Substitutions in a minibinder against a DUF488 domain-containing protein

Target sequence: MALSHGCWWGRAVKSVVAFGYAGFKGVNELIEMLSRFKVGVLVDVRRFPKSKNPEFTRESLEAELPKHGIQYVYMGESLGGYRRGGYRKYMETESYREGVRRLADLAGETASRGKRLALMCLEKKTRYCHRRFIIQTLSEMGIEVTEIEE

Starting binder sequence: NKKSYEKIIKKYPEYRKDINEIIRLLEQKDYDDDSYWEELAQKLYNLYSKSEEALAAVASNMSDQSLLYIIVYLKEKGQHELARFLQKVFINN

Predicted complex (target, then binder):
């Protein structure tokens, strides 16, 4: 199973899942989903990694996810939403380009271990989230992204 | 969400129009449009000036993203009183 999915002999196939945490009742439901999709790394792309539910605050995820074999990485500084002039204009910046390069490299490293990288923000629907632009950039780089909107 | 807002409107029927205008904006979710945040701030301030209680109820049902973004926007615009009020709703919720 792990060897036949997201991994090719001689070169790891980059495979990313993308989702928003809206609709999850708590971190246990999140972890169950991440495990089902064989996620080894969760990348948080929220500009402000805070939540009214303390289980989804950055500090909580940093403490909890490693207990379940999932690495947490914060990339909201370079990839977060809330950009003056809109995210599309922000995508033209070196900060965005470096952020996406780092994300792609991490996805490749994760895939080489037979695991997937998960890209997380808030909104359930991709069309309402800046992750739609990150997904577009990854696709242009040849990285397959599975969108979870349930 | 729609049921939550229906309950809020039933509790504050005198502010139904104000609340519905806020709900319309929250449903648009135009997070990459600078004018969206300006309009949302204006509608939140309008309700704030009429009923802090009604605004707290509405804000308690806003998504983390909408609430955090508007708090930062208000601070940038120098509307610190409203920003602090919404920050309290975020923390106590």
């Amino acid at each position: 199973m792990a060897l036949s999915h997201g991994c090719w002999w001689g070169r790891a196939v980059k495979s990313v899942v993308a989702f928003g945490y809206a609709g999850f009742k708590g971190v246990n439901e999140l972890i169950e989903m991440l495990s089902r999709f064989k996620v080894g790394v969760l990348v948080d792309v929220r500009r402000f990694p805070k939540s009214k539910n303390p289980e989804f605050t950055r500090e909580s995820l940093e403490a909890e996810l490693p207990k379940h074999g999932i690495q947490y990485v914060y990339m909201g500084e370079s990839l977060g939403g809330y950009r003056r002039g809109g995210y599309r204009k922000y995508m033209e910046t070196e900060s965005y380009r470096e952020g996406v390069r780092r994300l792609a490299d991490l996805a490749g490293e994760t895939a080489s271990r037979g695991k997937r990288l998960a890209l997380m923000c808030l909104e359930k629907k991709t069309r309402y989230c800046h992750r739609r632009f990150i997904i577009q950039t990854l696709s242009e780089m040849g990285i397959e992204v599975t969108e979870i909107e349930e | 969400n729609k049921k939550s807002y229906e309950k809020i409107i039933k509790k504050y029927p005198e502010y139904r129009k104000d609340i519905n205008e806020i709900i319309r904006l929250l449903e648009q979710k135009d997070y990459d449009d600078d004018s969206y945040w300006e309009e949302l701030a204006q509608k939140l301030y309008n309700l704030y000036s009429k009923s802090e209680e009604a605004l707290a109820a509405v804000a308690s049902n806003m998504s983390d993203q909408s609430l955090l973004y508007i708090i930062v926007y208000l601070k940038e615009k120098g509307q610190h009183e409203l920003a602090r009020f919404l920050q309290k709703v975020f923390i106590n919720n």

The target was a DUF488 domain-containing protein from an unclassified Candidatus Bathyarchaeota organism, and the binder was a 93-residue minibinder. The site lay mostly in target loops: Y21, the stretch from F48 to K52, the stretch from G81 to G86, and L122 and E123. Helical residues, including Y128 and R132, completed it. The binder laid its fifth helix against F48 and Y82, while its loops and sixth helix reached neighboring patches. All structures and binding outcomes here were computed, and none came from an experiment.

Each mutant was built on the baseline, meaning the best design up to that point, and compared with it. Substitutions always refer to the binder.

The first mutant changed L to E at position 68 and Y to H at position 69, both in the fifth helix. L68 had rested against target F48 and K50, and Y69 against F48 and Y82. The predicted grip on the target was greatly loosened, and the baseline stayed. No reliable pose emerged. More polar side chains probably made poor cover for the target's aromatic rings, though the two effects could not be separated.

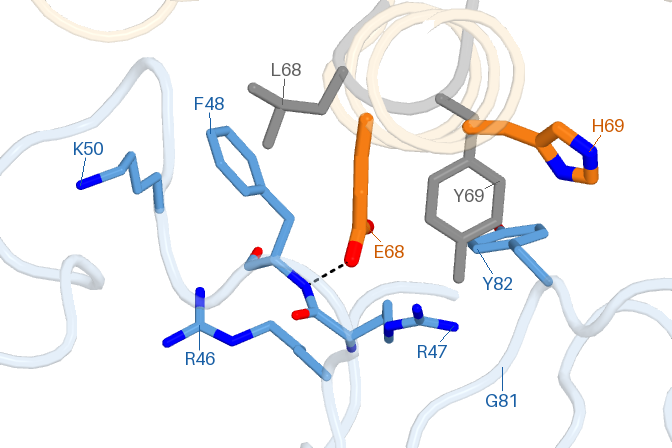
L to E at position 68 and Y to H at position 69 near target F48, K50 and Y82, with old side chains in gray, new ones in orange and target residues in blue. Here and below, any dashes link polar atoms that lie close in one sampled model; the text counts only contacts that most of the models share.

The next mutant changed K to F at loop position 29. The lysine had lain against target E123 and Y128 and formed a salt bridge with E123. Predicted affinity decreased relative to the baseline, so K29 was kept. The phenylalanine only grazed Y128, and binder Y31 and D64 lost their hydrogen bonds to target E123 and Y21. New contacts with target Y82 and K52 apparently did not make up for this, suggesting that the acidic E123 was better served by a positive partner.

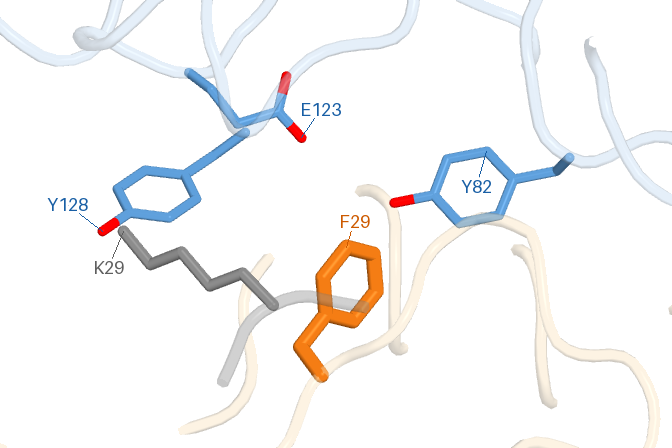
K to F at position 29, with target Y82, E123 and Y128.

Position 72, in the fifth helix, was changed from V to Q. The valine had touched target F48 and Y82. This substitution was predicted to enhance affinity, and the mutant became the baseline. Glutamine kept both contacts, while binder W37 now reached target Y82 and binder Y69 reached G81. The longer, uncharged side chain may have let the surrounding surface fit more closely, although it gained no partner of its own.

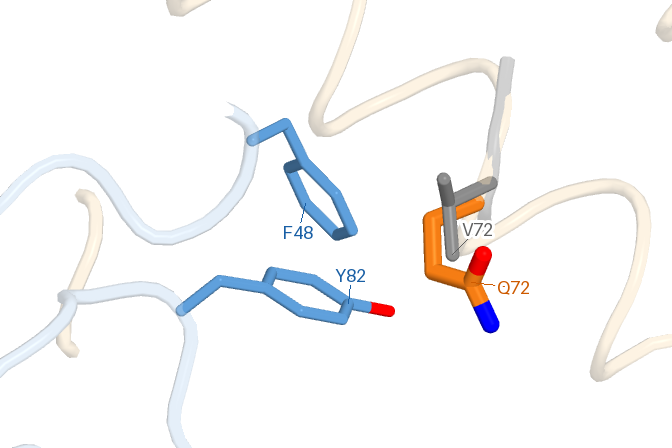
V to Q at position 72, with target F48 and Y82.

Y to K at position 69 was then combined with Q to A at position 72. Both old residues had contacted target F48 and Y82, and Y69 also touched G81. Against the baseline, this mutant lost heavily on predicted affinity and was dropped. It could not be placed on the target with confidence. Removing a ring and shortening its neighbor plausibly left the aromatic patch uncovered, and lysine added positive charge near an already basic site.

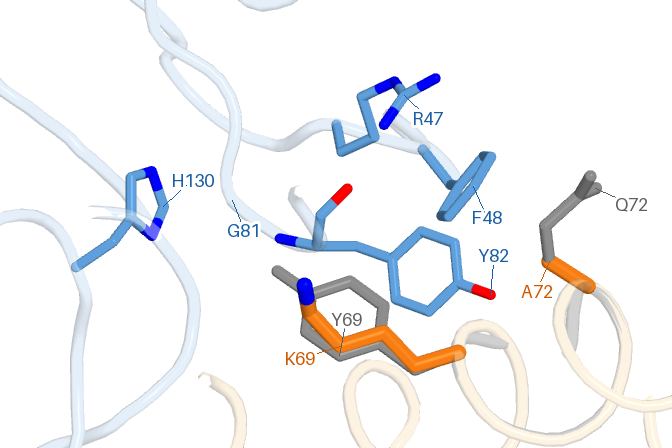
Y to K at position 69 and Q to A at position 72, laid onto the earlier design's pose, with target F48, G81 and Y82.

Another mutant carried D to K at position 34, in the third helix, and F to H at position 90, in the sixth. In the baseline, D34 formed a salt bridge with target R84, and F90 lay along K50, S51 and K52. The modelled hold on the target was much weakened, and neither substitution was kept. The pose was uncertain. Lysine could have repelled R84, and histidine offered less nonpolar surface to the target's lysine stems, so either might have been responsible.

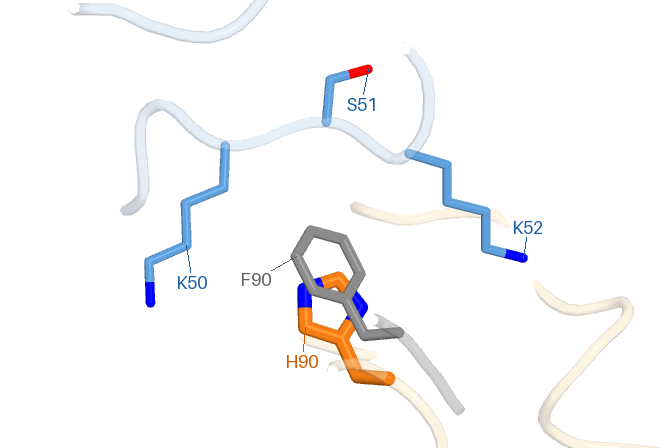
F to H at position 90, with target K50, S51 and K52.

Y to L at loop position 31 came with D to N at position 64, at the start of the fifth helix. Y31 had hydrogen bonded to target E123, and D64 to Y21, S51 and the K52 backbone. Computed affinity fell far below that of the baseline, which stood. No dependable pose was found. Leucine had no hydroxyl to offer E123, and asparagine replaced an accepting oxygen with a donor group, which may have upset the bonds around position 64.

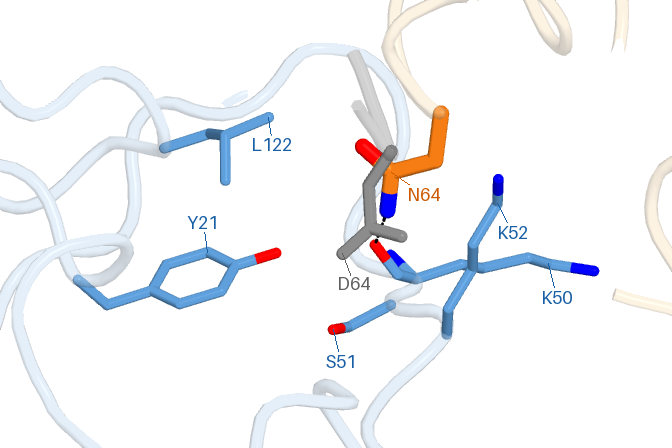
D to N at position 64, with target Y21, S51 and K52.

The following mutant changed Q to D at position 65, in the fifth helix, and F to L at position 90. Q65 had touched target L122, and F90 the K50 to K52 stretch. The pair was predicted to reduce affinity sharply and was discarded. Its position on the target was unresolved. Aspartate may have been uncomfortable beside the nonpolar L122, or leucine too small to replace the ring.

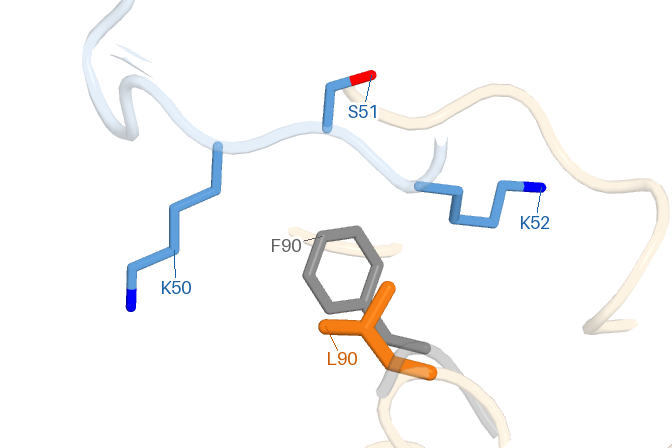
F to L at position 90, laid onto the earlier design's pose, with target K50, S51 and K52.

D to N at position 34 was paired with A to E at position 59, in the fourth helix. D34 had its salt bridge to target R84, while A59 only brushed K52. The mutant lost to the baseline by a wide margin in predicted affinity and was set aside. There was no trustworthy pose to inspect. Both replacements tried at position 34 removed the negative charge, consistent with a useful salt bridge, but here the bulkier glutamate might also have crowded the K52 loop.

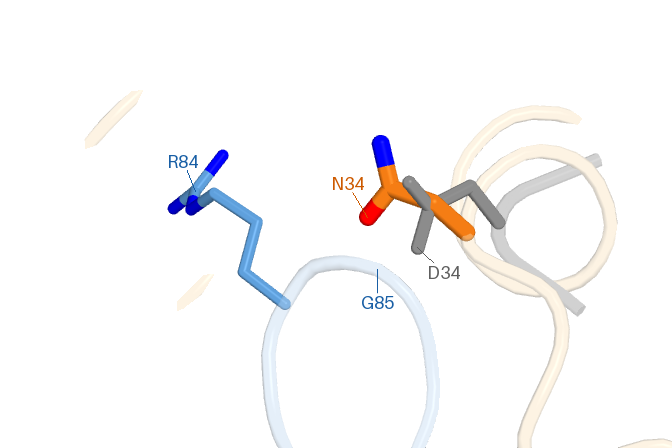
D to N at position 34, with target R84 and G85.

The binder was next altered by K to E at position 77, in the fifth helix, and N to S at position 93, its C terminus. K77 had sat close to the like-charged target R84, and N93 had touched K52. Its predicted grip was tightened, and both substitutions entered the baseline. E77 formed a salt bridge with R84, binder Y73 gained contact with the same arginine, and S93 still touched K52. Turning repulsion into attraction seemed the likeliest explanation, though neither substitution was tested alone.

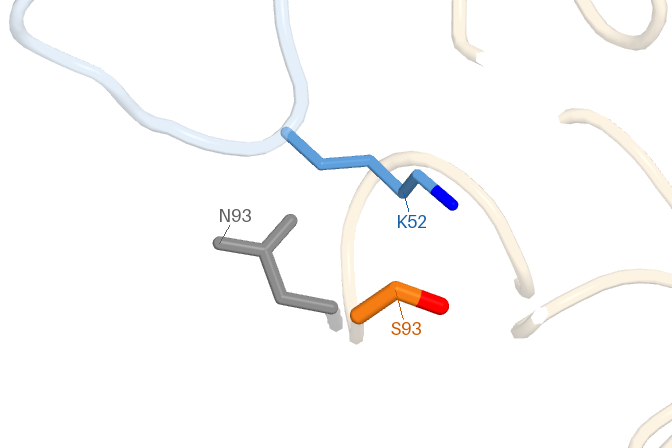
N to S at position 93, with target K52.

A further mutant combined Q to V at position 65 with Y to M at position 69. Q65 had lain beside target L122, and Y69 against F48, G81 and Y82. Predicted affinity dropped far below the baseline, and the mutant was not retained. The binder adopted a different pose, with V65 against F48 and M69 only skimming K50. A flexible nonpolar chain may have been unable to stand in for the tyrosine ring, although the valine could also have driven the shift.

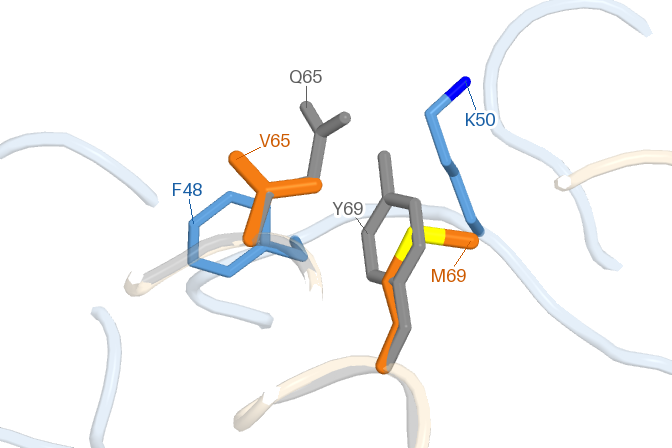
Y to M at position 69 and Q to V at position 65, with the old binder laid onto the new pose near target F48 and K50.

Y to T at position 73 was made together with E to N at position 77. Y73 had contacted target Y82 and R84 and formed a backbone hydrogen bond with Y82, while E77 paired with R84. These substitutions were predicted to reduce affinity, leaving the baseline unchanged. Both new residues made only faint contact with R84, and binder D64 lost its bond to target Y21, though a few contacts appeared elsewhere. Giving up both the ring and the charge probably weakened the hold on the R84 loop.

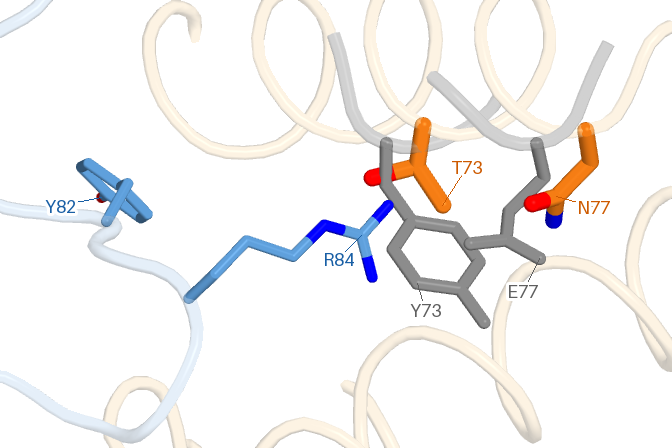
Y to T at position 73 and E to N at position 77, with target Y82 and R84.

In the first and second helices, a mutant changed S to E at position 4 and R to K at position 16. Neither old residue had any persistent contact with the target. The mutant roughly tied with the baseline on predicted affinity and did not replace it. The new residues also stayed clear of the target, which likely explained the indifference.

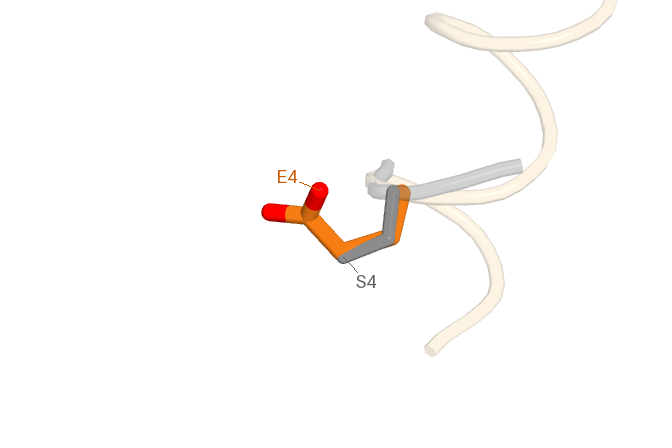
S to E at position 4, with no target residue close enough to be drawn.

Q to D at position 72 was joined by E to N at position 76, also in the fifth helix. Q72 had touched target F48 and Y82. E76 had lain against Y82, hydrogen bonded to it and formed a salt bridge with R84. The computed grip was loosened considerably, and the baseline remained. D72 reached only F48, N76 scarcely met R84, and binder Y73 lost its backbone bond to Y82. Although binder Q65 gained contacts with target R46 and F48, the shorter side chains appeared to let go of Y82.

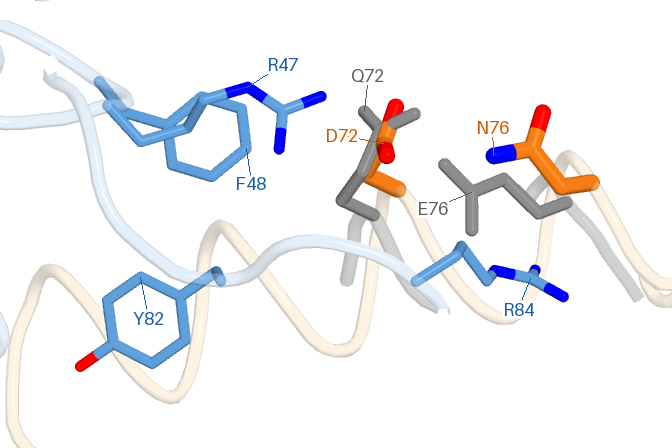
Q to D at position 72 and E to N at position 76, with target F48, Y82 and R84.

Y to G at position 69 was tested alone, at the residue that spanned target F48, G81 and Y82. Predicted affinity decreased steeply relative to the baseline, so the tyrosine stayed. The pose changed, and glycine made only glancing contact with F48. This mutant isolated position 69 and, in keeping with the histidine, lysine and methionine mutants, suggested that the large ring helped seat the binder. Glycine may also have destabilized the helix.

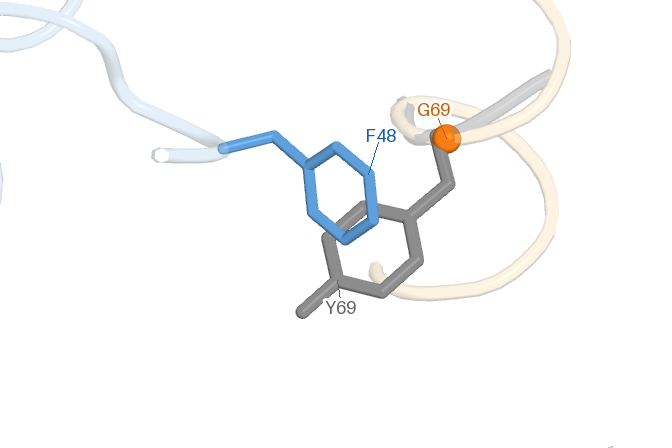
Y to G at position 69, with the old binder laid onto the new pose near target F48.

S to N at loop position 63 was combined with Q to T at position 65. S63 had only lightly touched target L122 and E123, and Q65 had rested on L122. The pair was predicted to enhance affinity and became the new baseline. N63 settled against L122 and hydrogen bonded to E123, while T65 drew back to a light touch on L122 and binder W37 lost contact with target Y82. The longer reach of asparagine was a plausible source of the gain, but its effect was not isolated.

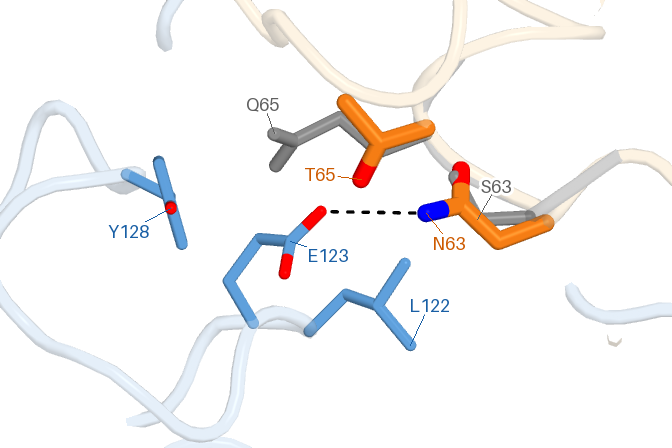
S to N at position 63 and Q to T at position 65, with target L122, E123 and Y128.

That mutant was the best design overall, with a confidently modelled interface and predicted binding far better than the starting binder's. It carried S to N at position 63, Q to T at position 65, V to Q at position 72, K to E at position 77 and N to S at position 93.

Final binder sequence: NKKSYEKIIKKYPEYRKDINEIIRLLEQKDYDDDSYWEELAQKLYNLYSKSEEALAAVASNMNDTSLLYIIQYLKEEGQHELARFLQKVFINS

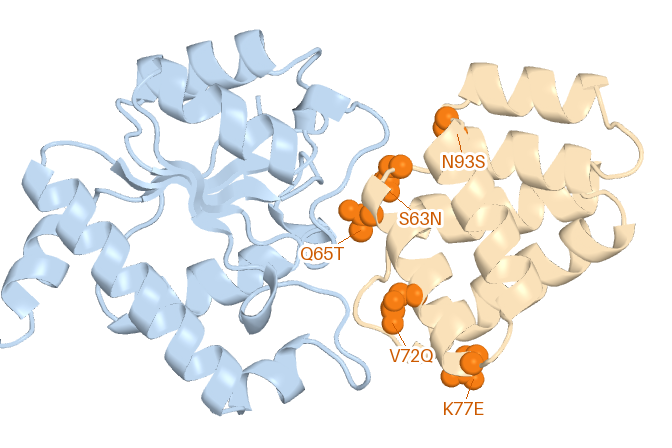
The whole final complex, with the target in pale blue, the binder in pale orange and side chains that differ from the start as orange spheres.

Taken together, the predictions favored a binder that covered target F48 and Y82 with its fifth helix, using tyrosine at position 69, flanked by leucine at 68, glutamine at 72 and tyrosine at 73. They favored acidic residues at binder positions 34, 76 and 77 around target R84. Near target E123, they favored lysine at 29 and hydrogen bond donors at 31 and 63. Along the target's K50 to K52 loop, the best design retained aspartate at 64 and phenylalanine at 90.

The evidence was most direct for binder positions 29, 69 and 72, since the others were changed only in pairs. The predictions argued against replacing Y69, removing the positive charge beside E123, shortening the side chains that reached Y82, and putting neutral or positive residues in place of the acids facing R84.